The site addressed here, on archaeal 50S ribosomal protein L30e, posed a problem of mixed chemistry. Its helices and loops placed aliphatic and aromatic side chains beside charged groups and exposed backbone, so a binder had to cover nonpolar surface while compensating polar groups for the water they lost.

The target sequence was: MVDVGRVLKTTLRDGKVVIGLKKVRNAINEGSAKMVVIARNCPQREKLQKAISDKGVSCYEYPGTGVDLGYICGKPFSISTFAVIDAGGTDILKLAKKKII

The starting binder was an antibody Fv: VH: QVQLVQSGAEVKKPGASVKVSCKASGYNLTEYQDNWMRQAPGQGLEWMGWILLEVNSIKYADKFQGRVTFTLDTSISTAYMELSRLRSDDTAVYYCARASPDNYALDYWGQGTLVTVSS VL: DVVMTQSPLSLPVTLGQPASISCRSSQSLLHPDLDTLLHWYLQKPGQSPQLLIYKISDRFSGVPDRFSGSGSGTDFTLKISRVEAEDVGVYYCMQIQYLPPTFGQGTKLEIK

This is the structural model for those sequences.
């Protein structure tokens, strides 16, 4: 069982991330994003999800708002979305679970 | 249909604890953020904190930190708020409410539970 | 903490007349990516609060179109174009843009 909050917080501490729609889109387009985390209220979610899928990047849809995502990541500010550039040895990439048909 | 039904009114002495229940129907309690508020007689609304069990996100408002605990019993779709070391100024109506995941608006509220703390 | 200040605190209104309630935040609620999470609630006498307006101007399901919200940054307004008897109660603004979420102190609307 993966502790989502701990994995997210540790990745921001030990890895490399970019935060915010503009920086995340840039990281997807230039191929540096290994995974994208999206808050429930992230604007243009469908467009962002399509861009992630088109580039074969992993995606985790956080079930809370940007205020909650910022909180669980240990930040004093809201996070709409962030991209993982380097996981820093964390298990964050395992959050992208596949459904069993 | 979404509904939140809270436990009945309580009368407590100073120093005791109270546990208020909030039974949810019409949605999966673990997937929505449950919020707790209170309202002292004749006063405004005060946020006490939240719990989103799916990701173990629990935040207590600073003034209640160390005295309040939020839990869920998913088998009976019920959220709980326990407040310990009660004081007379804890007399209030306590509310649970569900936060909409898309906009964090408190879209459905319980009916409220009056807790009276008196000697 | 972001302080939400409502004005007026008491609002006597004649039936059928417009009403306007102000809500001011101690800091800007603008965010570069996210919508402004500023919501309005009505607490009718003896009832729980109910959601009226979310994200400044969006009406919640079942809320009559005589209710409207506007504003940006630090200044927000709830308007009722024609007050009806069922509109009596206490109106609260709430911000959830910054932790902790905070409410305004309430505006009590009464029919005079």
């Amino acid at each position: 069982m993966v502790d989502v909050g701990r994995v997210l917080k540790t990745t921001l501490r030990d890895g490399k991330v970019v935060i915010g729609l503009k920086k995340v889109r840039n990281a997807i387009n230039e191929g540096s994003a290994k995974m994208v985390v999206i808050a429930r209220n992230c604007p243009q979610r469908e467009k962002l999800q399509k861009a992630i899928s088109d580039k074969g990047v992993s995606c985790y849809e956080y079930p809370g708002t940007g205020v909650d995502l910022g909180y669980i990541c240990g930040k004093p500010f809201s996070i709409s979305t962030f991209a993982v550039i380097d996981a820093g040895g964390t298990d964050i990439l395992k959050l992208a679970k596949k459904k069993i048909i | 249909q979404v509904q939140l039904v809270q436990s009945g009114a309580e009368v407590k002495k100073p120093g005791a604890s109270v546990k208020v229940s909030c039974k949810a129907s019409g949605y999966n309690l673990t997937e929505y953020q449950d919020n707790w508020m209170r309202q002292a007689p004749g006063q405004g609304l005060e946020w006490m904190g939240w719990i989103l069990l799916e990701v173990n996100s629990i935040k207590y408002a600073d003034k209640f930190q160390g005295r309040v605990t939020f839990t869920l019993d998913t088998s009976i779709s019920t959220a709980y708020m326990e407040l310990s070391r009660l004081r007379s100024d804890d007399t209030a109506v306590y509310y649970c409410a569900r936060a909409s995941p898309d906009n964090y608006a408190l879209d459905y509220w319980g009916q409220g539970t009056l807790v009276t703390v008196s000697s | 903490d972001v302080v939400m200040t409502q004005s007026p605190l008491s609002l006597p209104v004649t039936l059928g007349q417009p009403a306007s309630i102000s809500c001011r935040s101690s800091q800007s609620l603008l965010h570069p990516d996210l919508d402004t999470l500023l919501h309005w609630y009505l607490q009718k006498p003896g009832q729980s609060p109910q959601l009226l307006i979310y994200k400044i101007s969006d009406r919640f399901s079942g809320v009559p179109d005589r209710f409207s919200g506007s504003g940006s940054g630090t200044d927000f307004t709830l308007k009722i174009s024609r007050v009806e008897a069922e509109d009596v109660g206490v109106y609260y603004c709430m911000q959830i843009q910054y932790l902790p979420p905070t409410f305004g102190q309430g505006t009590k609307l009464e029919i005079k």

All structures were computed, and each verdict of better or worse rested on a prediction of interface quality, not on a measured affinity. Numbering is sequential along each chain shown. Binder residues carry HC for the heavy chain or LC for the light chain, and residues without a prefix belong to the target. Each trial was compared with the current lead, initially the starting design.

## Trial 1: LC D33Q

With LC D33Q, in CDR-L1, predicted affinity fell sharply. The aspartate had hydrogen-bonded to S80 and the backbone of L21 while resting against both residues. The variant could not be placed reliably, so its contacts were unknown. Glutamine is longer and neutral, and probably could not reproduce that close polar fit.

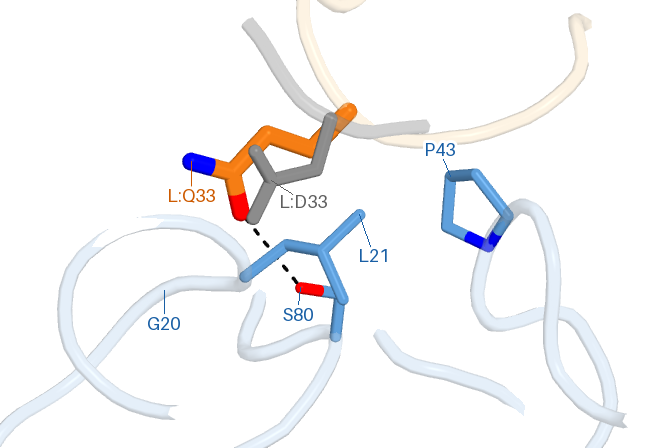
LC D33Q is shown with the old side chain in gray, the new one in orange, and target residues G20, L21, P43 and S80 in blue. The close-ups each come from a single predicted structure, whose polar contacts are dashed; some don't hold up in repeat predictions, and the text doesn't count them.

## Trial 2: HC S57D

The CDR-H2 substitution HC S57D ranked far worse than the current lead. Serine had formed a hydrogen bond to D68, and no dependable binding mode emerged for the variant. Losing a small hydroxyl donor was the likely cause, perhaps aggravated by bringing two carboxylates together.

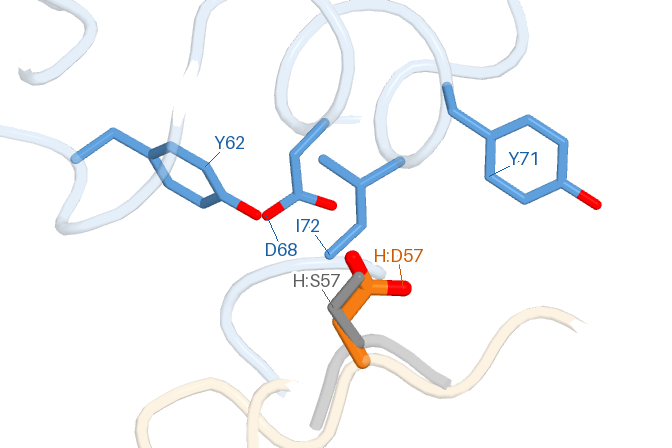
HC S57D is shown with target residues Y62, D68, Y71 and I72.

## Trial 3: HC S57E

HC S57E underperformed heavily in silico. The serine's bond to D68 was given up, and the geometry of the new complex was uncertain. Glutamate reaches farther than aspartate, but when ionized it is no more able to donate a hydrogen bond, which may explain why the length did not help.

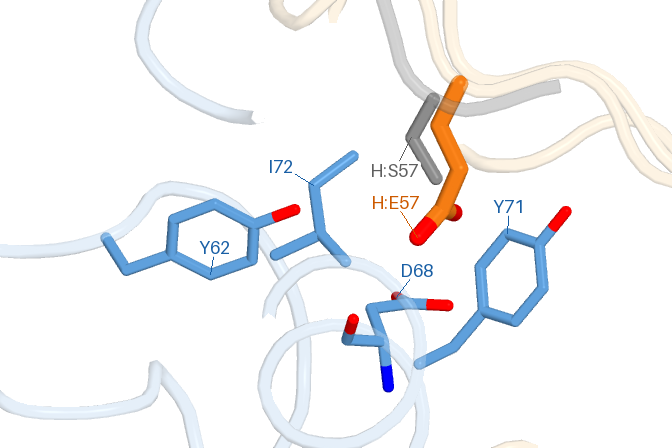
Target residues Y62, D68, Y71 and I72 accompany HC S57E.

## Trial 4: HC Q33L

Predicted binding was much weaker after HC Q33L, in CDR-H1. The glutamine had only grazed D68, and the leucine variant gave no trustworthy pose. So slight a contact did not explain the size of the loss, although a nonpolar group beside a carboxylate could exclude water without replacing its hydrogen bonds.

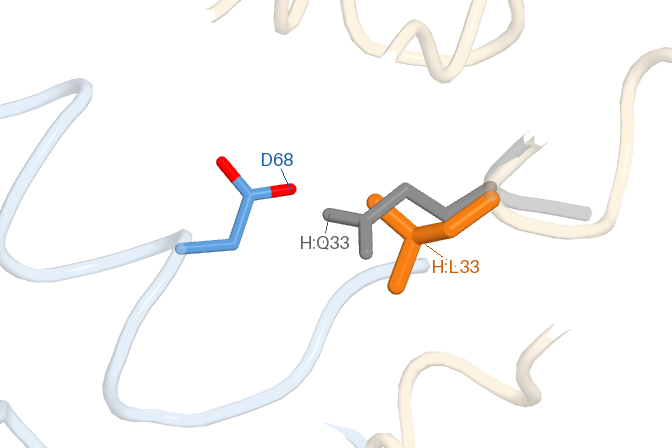
HC Q33L is shown near target D68, with the variant superimposed on the earlier design's pose.

## Trial 5: LC D33W

LC D33W ranked far below the current lead. It removed the carboxylate that had engaged L21 and S80, and no new contacts could be assigned with confidence. A bulky indole presumably suited this polar spot poorly, having no equivalent of the aspartate's acceptor oxygens.

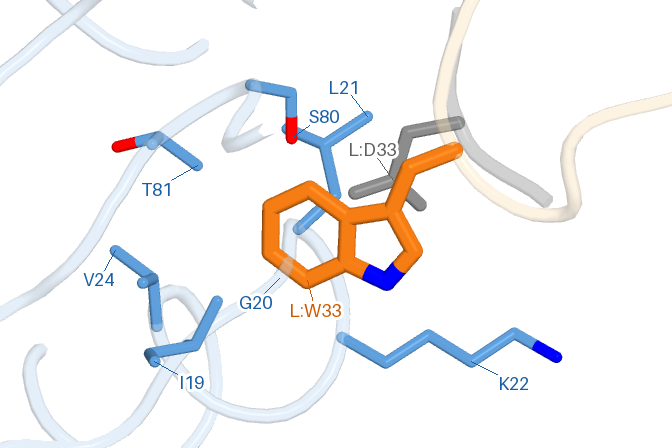
LC D33W, overlaid on the earlier design's pose, appears with target residues including G20, L21, K22 and S80.

## Trial 6: LC D33H

For LC D33H, predicted affinity dropped steeply. Histidine can form hydrogen bonds, yet no reliable arrangement replaced the aspartate's contacts with L21 and S80. Glutamine, tryptophan and histidine all added size and removed negative charge, so either property might have mattered.

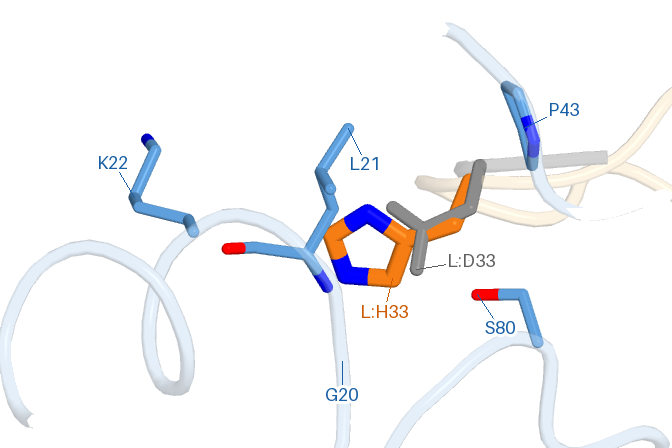
LC D33H is drawn with target residues G20, L21, K22, P43 and S80.

## Trial 7: LC Q97R

In CDR-L3, LC Q97R made predicted binding far weaker. Glutamine had lain in marginal contact with V67 and S78, whereas the variant's placement was unresolved. Neither target residue offered arginine a countercharge, but the contacts alone did not establish a cause.

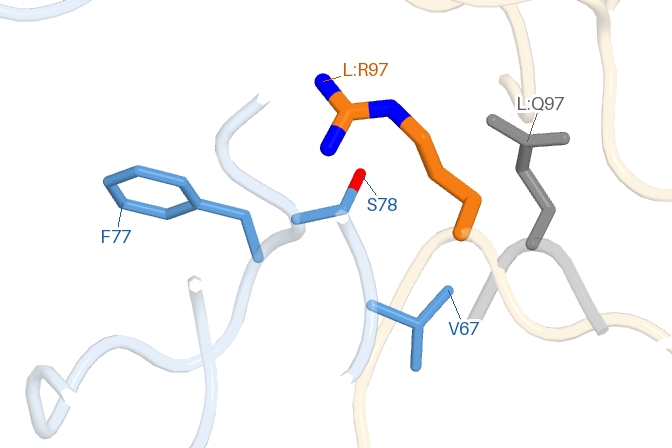
LC Q97R appears alongside target residues V67, F77 and S78.

## Trial 8: HC S57M

The HC S57M variant underperformed in silico by a wide margin, leaving the starting design as the current lead. Methionine lacked the hydroxyl that had bonded to D68, and the complex could not be modelled confidently. Since a neutral replacement fared as poorly as the acidic ones, repulsion was an insufficient explanation. A need for a small hydrogen-bond donor fitted all three.

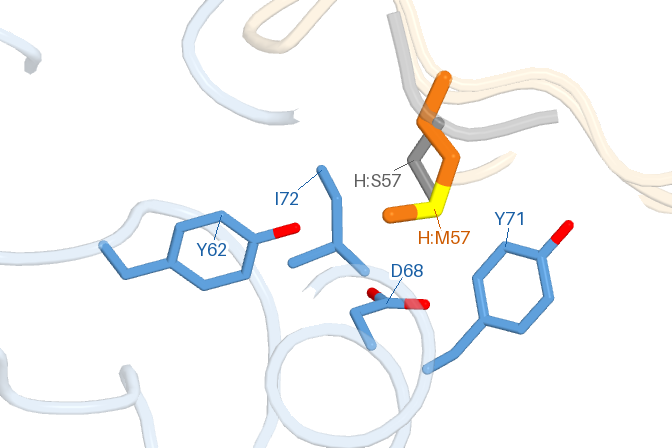
HC S57M is drawn with target residues Y62, D68, Y71 and I72.

## Trial 9: LC I96L

LC I96L, in CDR-L3, ranked better and became the current lead. Both isomers merely brushed V67. Elsewhere, however, HC Q33 gained a hydrogen bond to D68, LC D35 settled against P43, and LC L37 met T65. Moving the side-chain branch away from the backbone may have adjusted how both chains sat on the target.

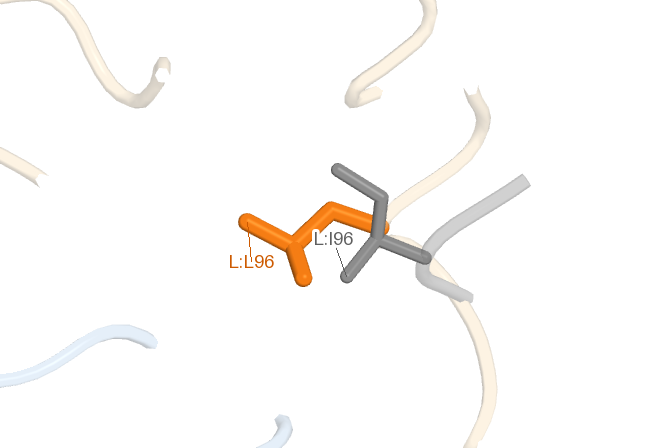
LC I96L is shown with no target residue close enough to be drawn.

## Trial 10: HC I58V

Predicted affinity fell with HC I58V, in CDR-H2, and the substitution was not retained. Either residue hydrogen-bonded to Y71 through its own backbone. HC W50 gained contact with V67, but LC D35 lost P43 and LC L37 lost T65. The isoleucine's extra carbon may therefore have supported the interface indirectly.

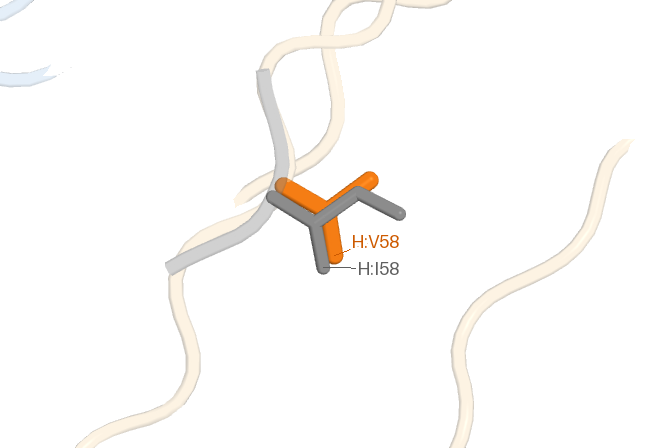
HC I58V appears alone, as no target residue lay within drawing range.

## Trial 11: LC H31T

LC H31T, in CDR-L1, ranked much worse. The histidine, bonded to the S78 backbone in the starting design, touched that residue only lightly in the current lead, and threonine made no persistent target contact. LC D33 exchanged its side-chain hydrogen bond to S80 for one from its backbone, and HC Q33 lost its bond to D68. The ring plausibly helped to position the surrounding polar network.

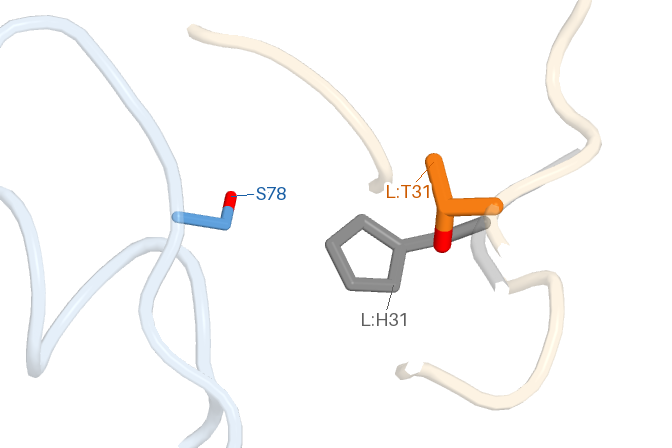
LC H31T is shown with target S78.

## Trial 12: HC N56I

Predicted binding was essentially unchanged by HC N56I, in CDR-H2, so the current lead stood. Asparagine had skimmed D3 and I72, and isoleucine skimmed only I72. HC V55 gained packing against I72 and the LC Q97 backbone bonded to S78, while the contacts of LC D35 with P43 and LC L37 with T65 disappeared. These changes may have roughly cancelled.

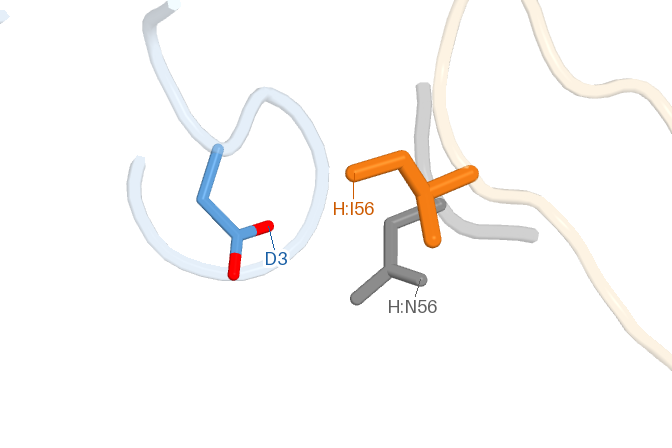
HC N56I is drawn with target D3.

## Trial 13: HC Y32L

The CDR-H1 substitution HC Y32L outperformed the current lead in silico and was carried forward. Tyrosine had made no consistent target contact, while leucine just reached R40. HC W50 added packing against V67, although LC L37 parted from T65. The smaller side chain may have allowed better seating, but these modest changes did not fully explain the gain.

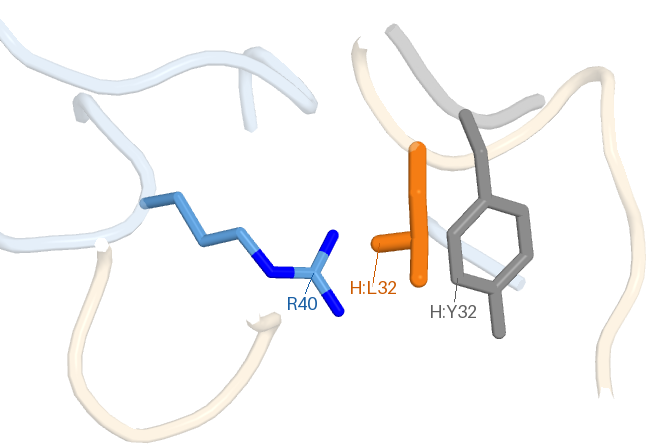
HC Y32L appears with target R40.

## Trial 14: HC A99E

Predicted affinity rose with HC A99E, in CDR-H3, making this variant the current lead. Alanine had not steadily engaged the target, whereas glutamate made glancing contact with T65. The longer polar side chain might have complemented the threonine, but no hydrogen bond or salt bridge to the target appeared, and the reason remained uncertain.

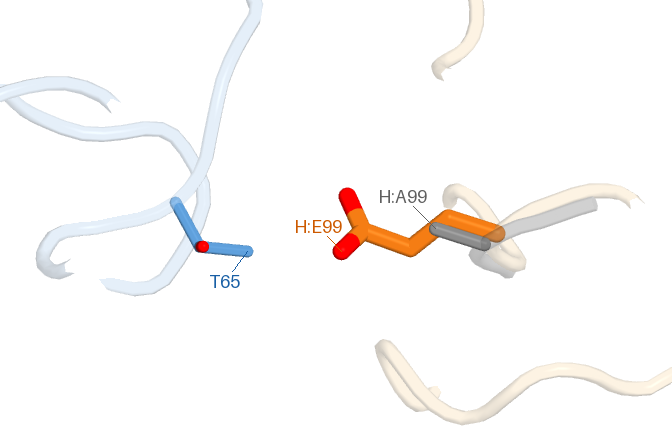
HC A99E is shown with target T65.

## Trial 15: HC Y104G

HC Y104G, also in CDR-H3, gave far weaker predicted binding and was discarded. In the current lead, tyrosine had hydrogen-bonded to the R40 backbone and lain against R40, N41 and T65. Glycine kept only faint contact with T65. LC H31 also lost its hydrogen bond to S78, and LC D33 lost those to L21 and S80. A new salt bridge from HC E54 to target K99 did not compensate. The tyrosine apparently both covered target surface and steadied the light chain's contacts.

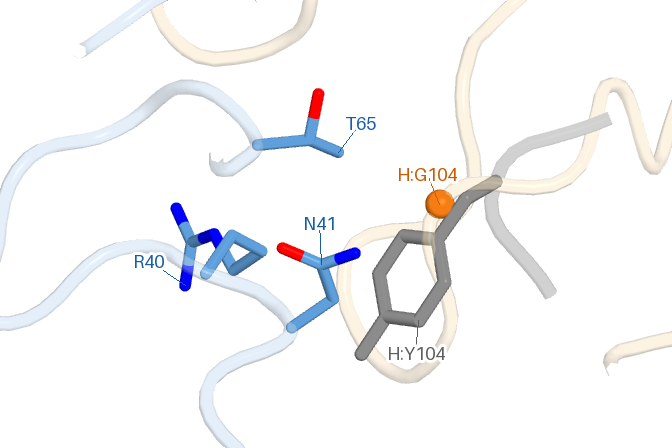
HC Y104G is drawn with target residues R40, N41 and T65.

## The final design and its interface

The best design overall combined LC I96L, HC Y32L and HC A99E. It ranked far better than the start, and its interface was predicted with confidence.

Its sequence was: VH: QVQLVQSGAEVKKPGASVKVSCKASGYNLTELQDNWMRQAPGQGLEWMGWILLEVNSIKYADKFQGRVTFTLDTSISTAYMELSRLRSDDTAVYYCARESPDNYALDYWGQGTLVTVSS VL: DVVMTQSPLSLPVTLGQPASISCRSSQSLLHPDLDTLLHWYLQKPGQSPQLLIYKISDRFSGVPDRFSGSGSGTDFTLKISRVEAEDVGVYYCMQLQYLPPTFGQGTKLEIK

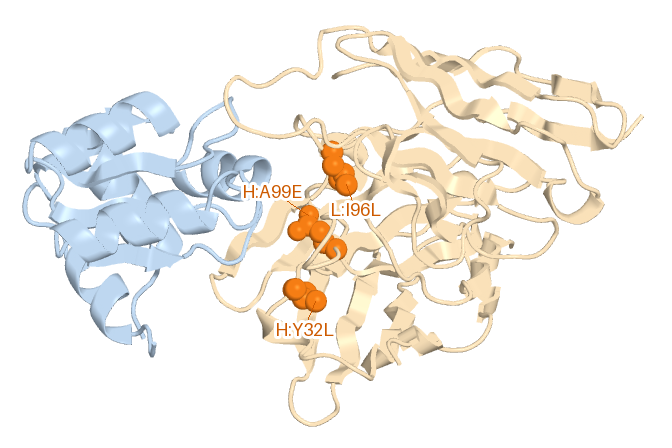
The whole final complex is shown with the target in pale blue, the binder in pale orange, and side chains that differ from the start as orange spheres.

The predictions favored a binder that combined nonpolar cover with closely fitted polar groups. HC W50 and LC L99 covered V67 and Y71, with HC K59 and the HC I58 backbone also engaging Y71. HC L52, HC E54 and HC V55 gathered around P63. Of these positions only HC I58 was varied, and isoleucine was preferred to valine.

The clearest predicted preferences were for neutral hydrogen-bond donors at HC S57 and HC Q33 facing D68, a short carboxylate at LC D33 facing L21 and S80, histidine at LC H31 and glutamine at LC Q97 beside S78, and a large hydrogen-bonding aromatic at HC Y104 across R40, N41 and T65. Where direct contact was slight, LC L96, HC L32 and HC E99 were favored. The predictions argued against acidic or nonpolar replacements for the donors to D68, larger side chains in place of LC D33, arginine in place of LC Q97, and removal of the rings at LC H31 and HC Y104.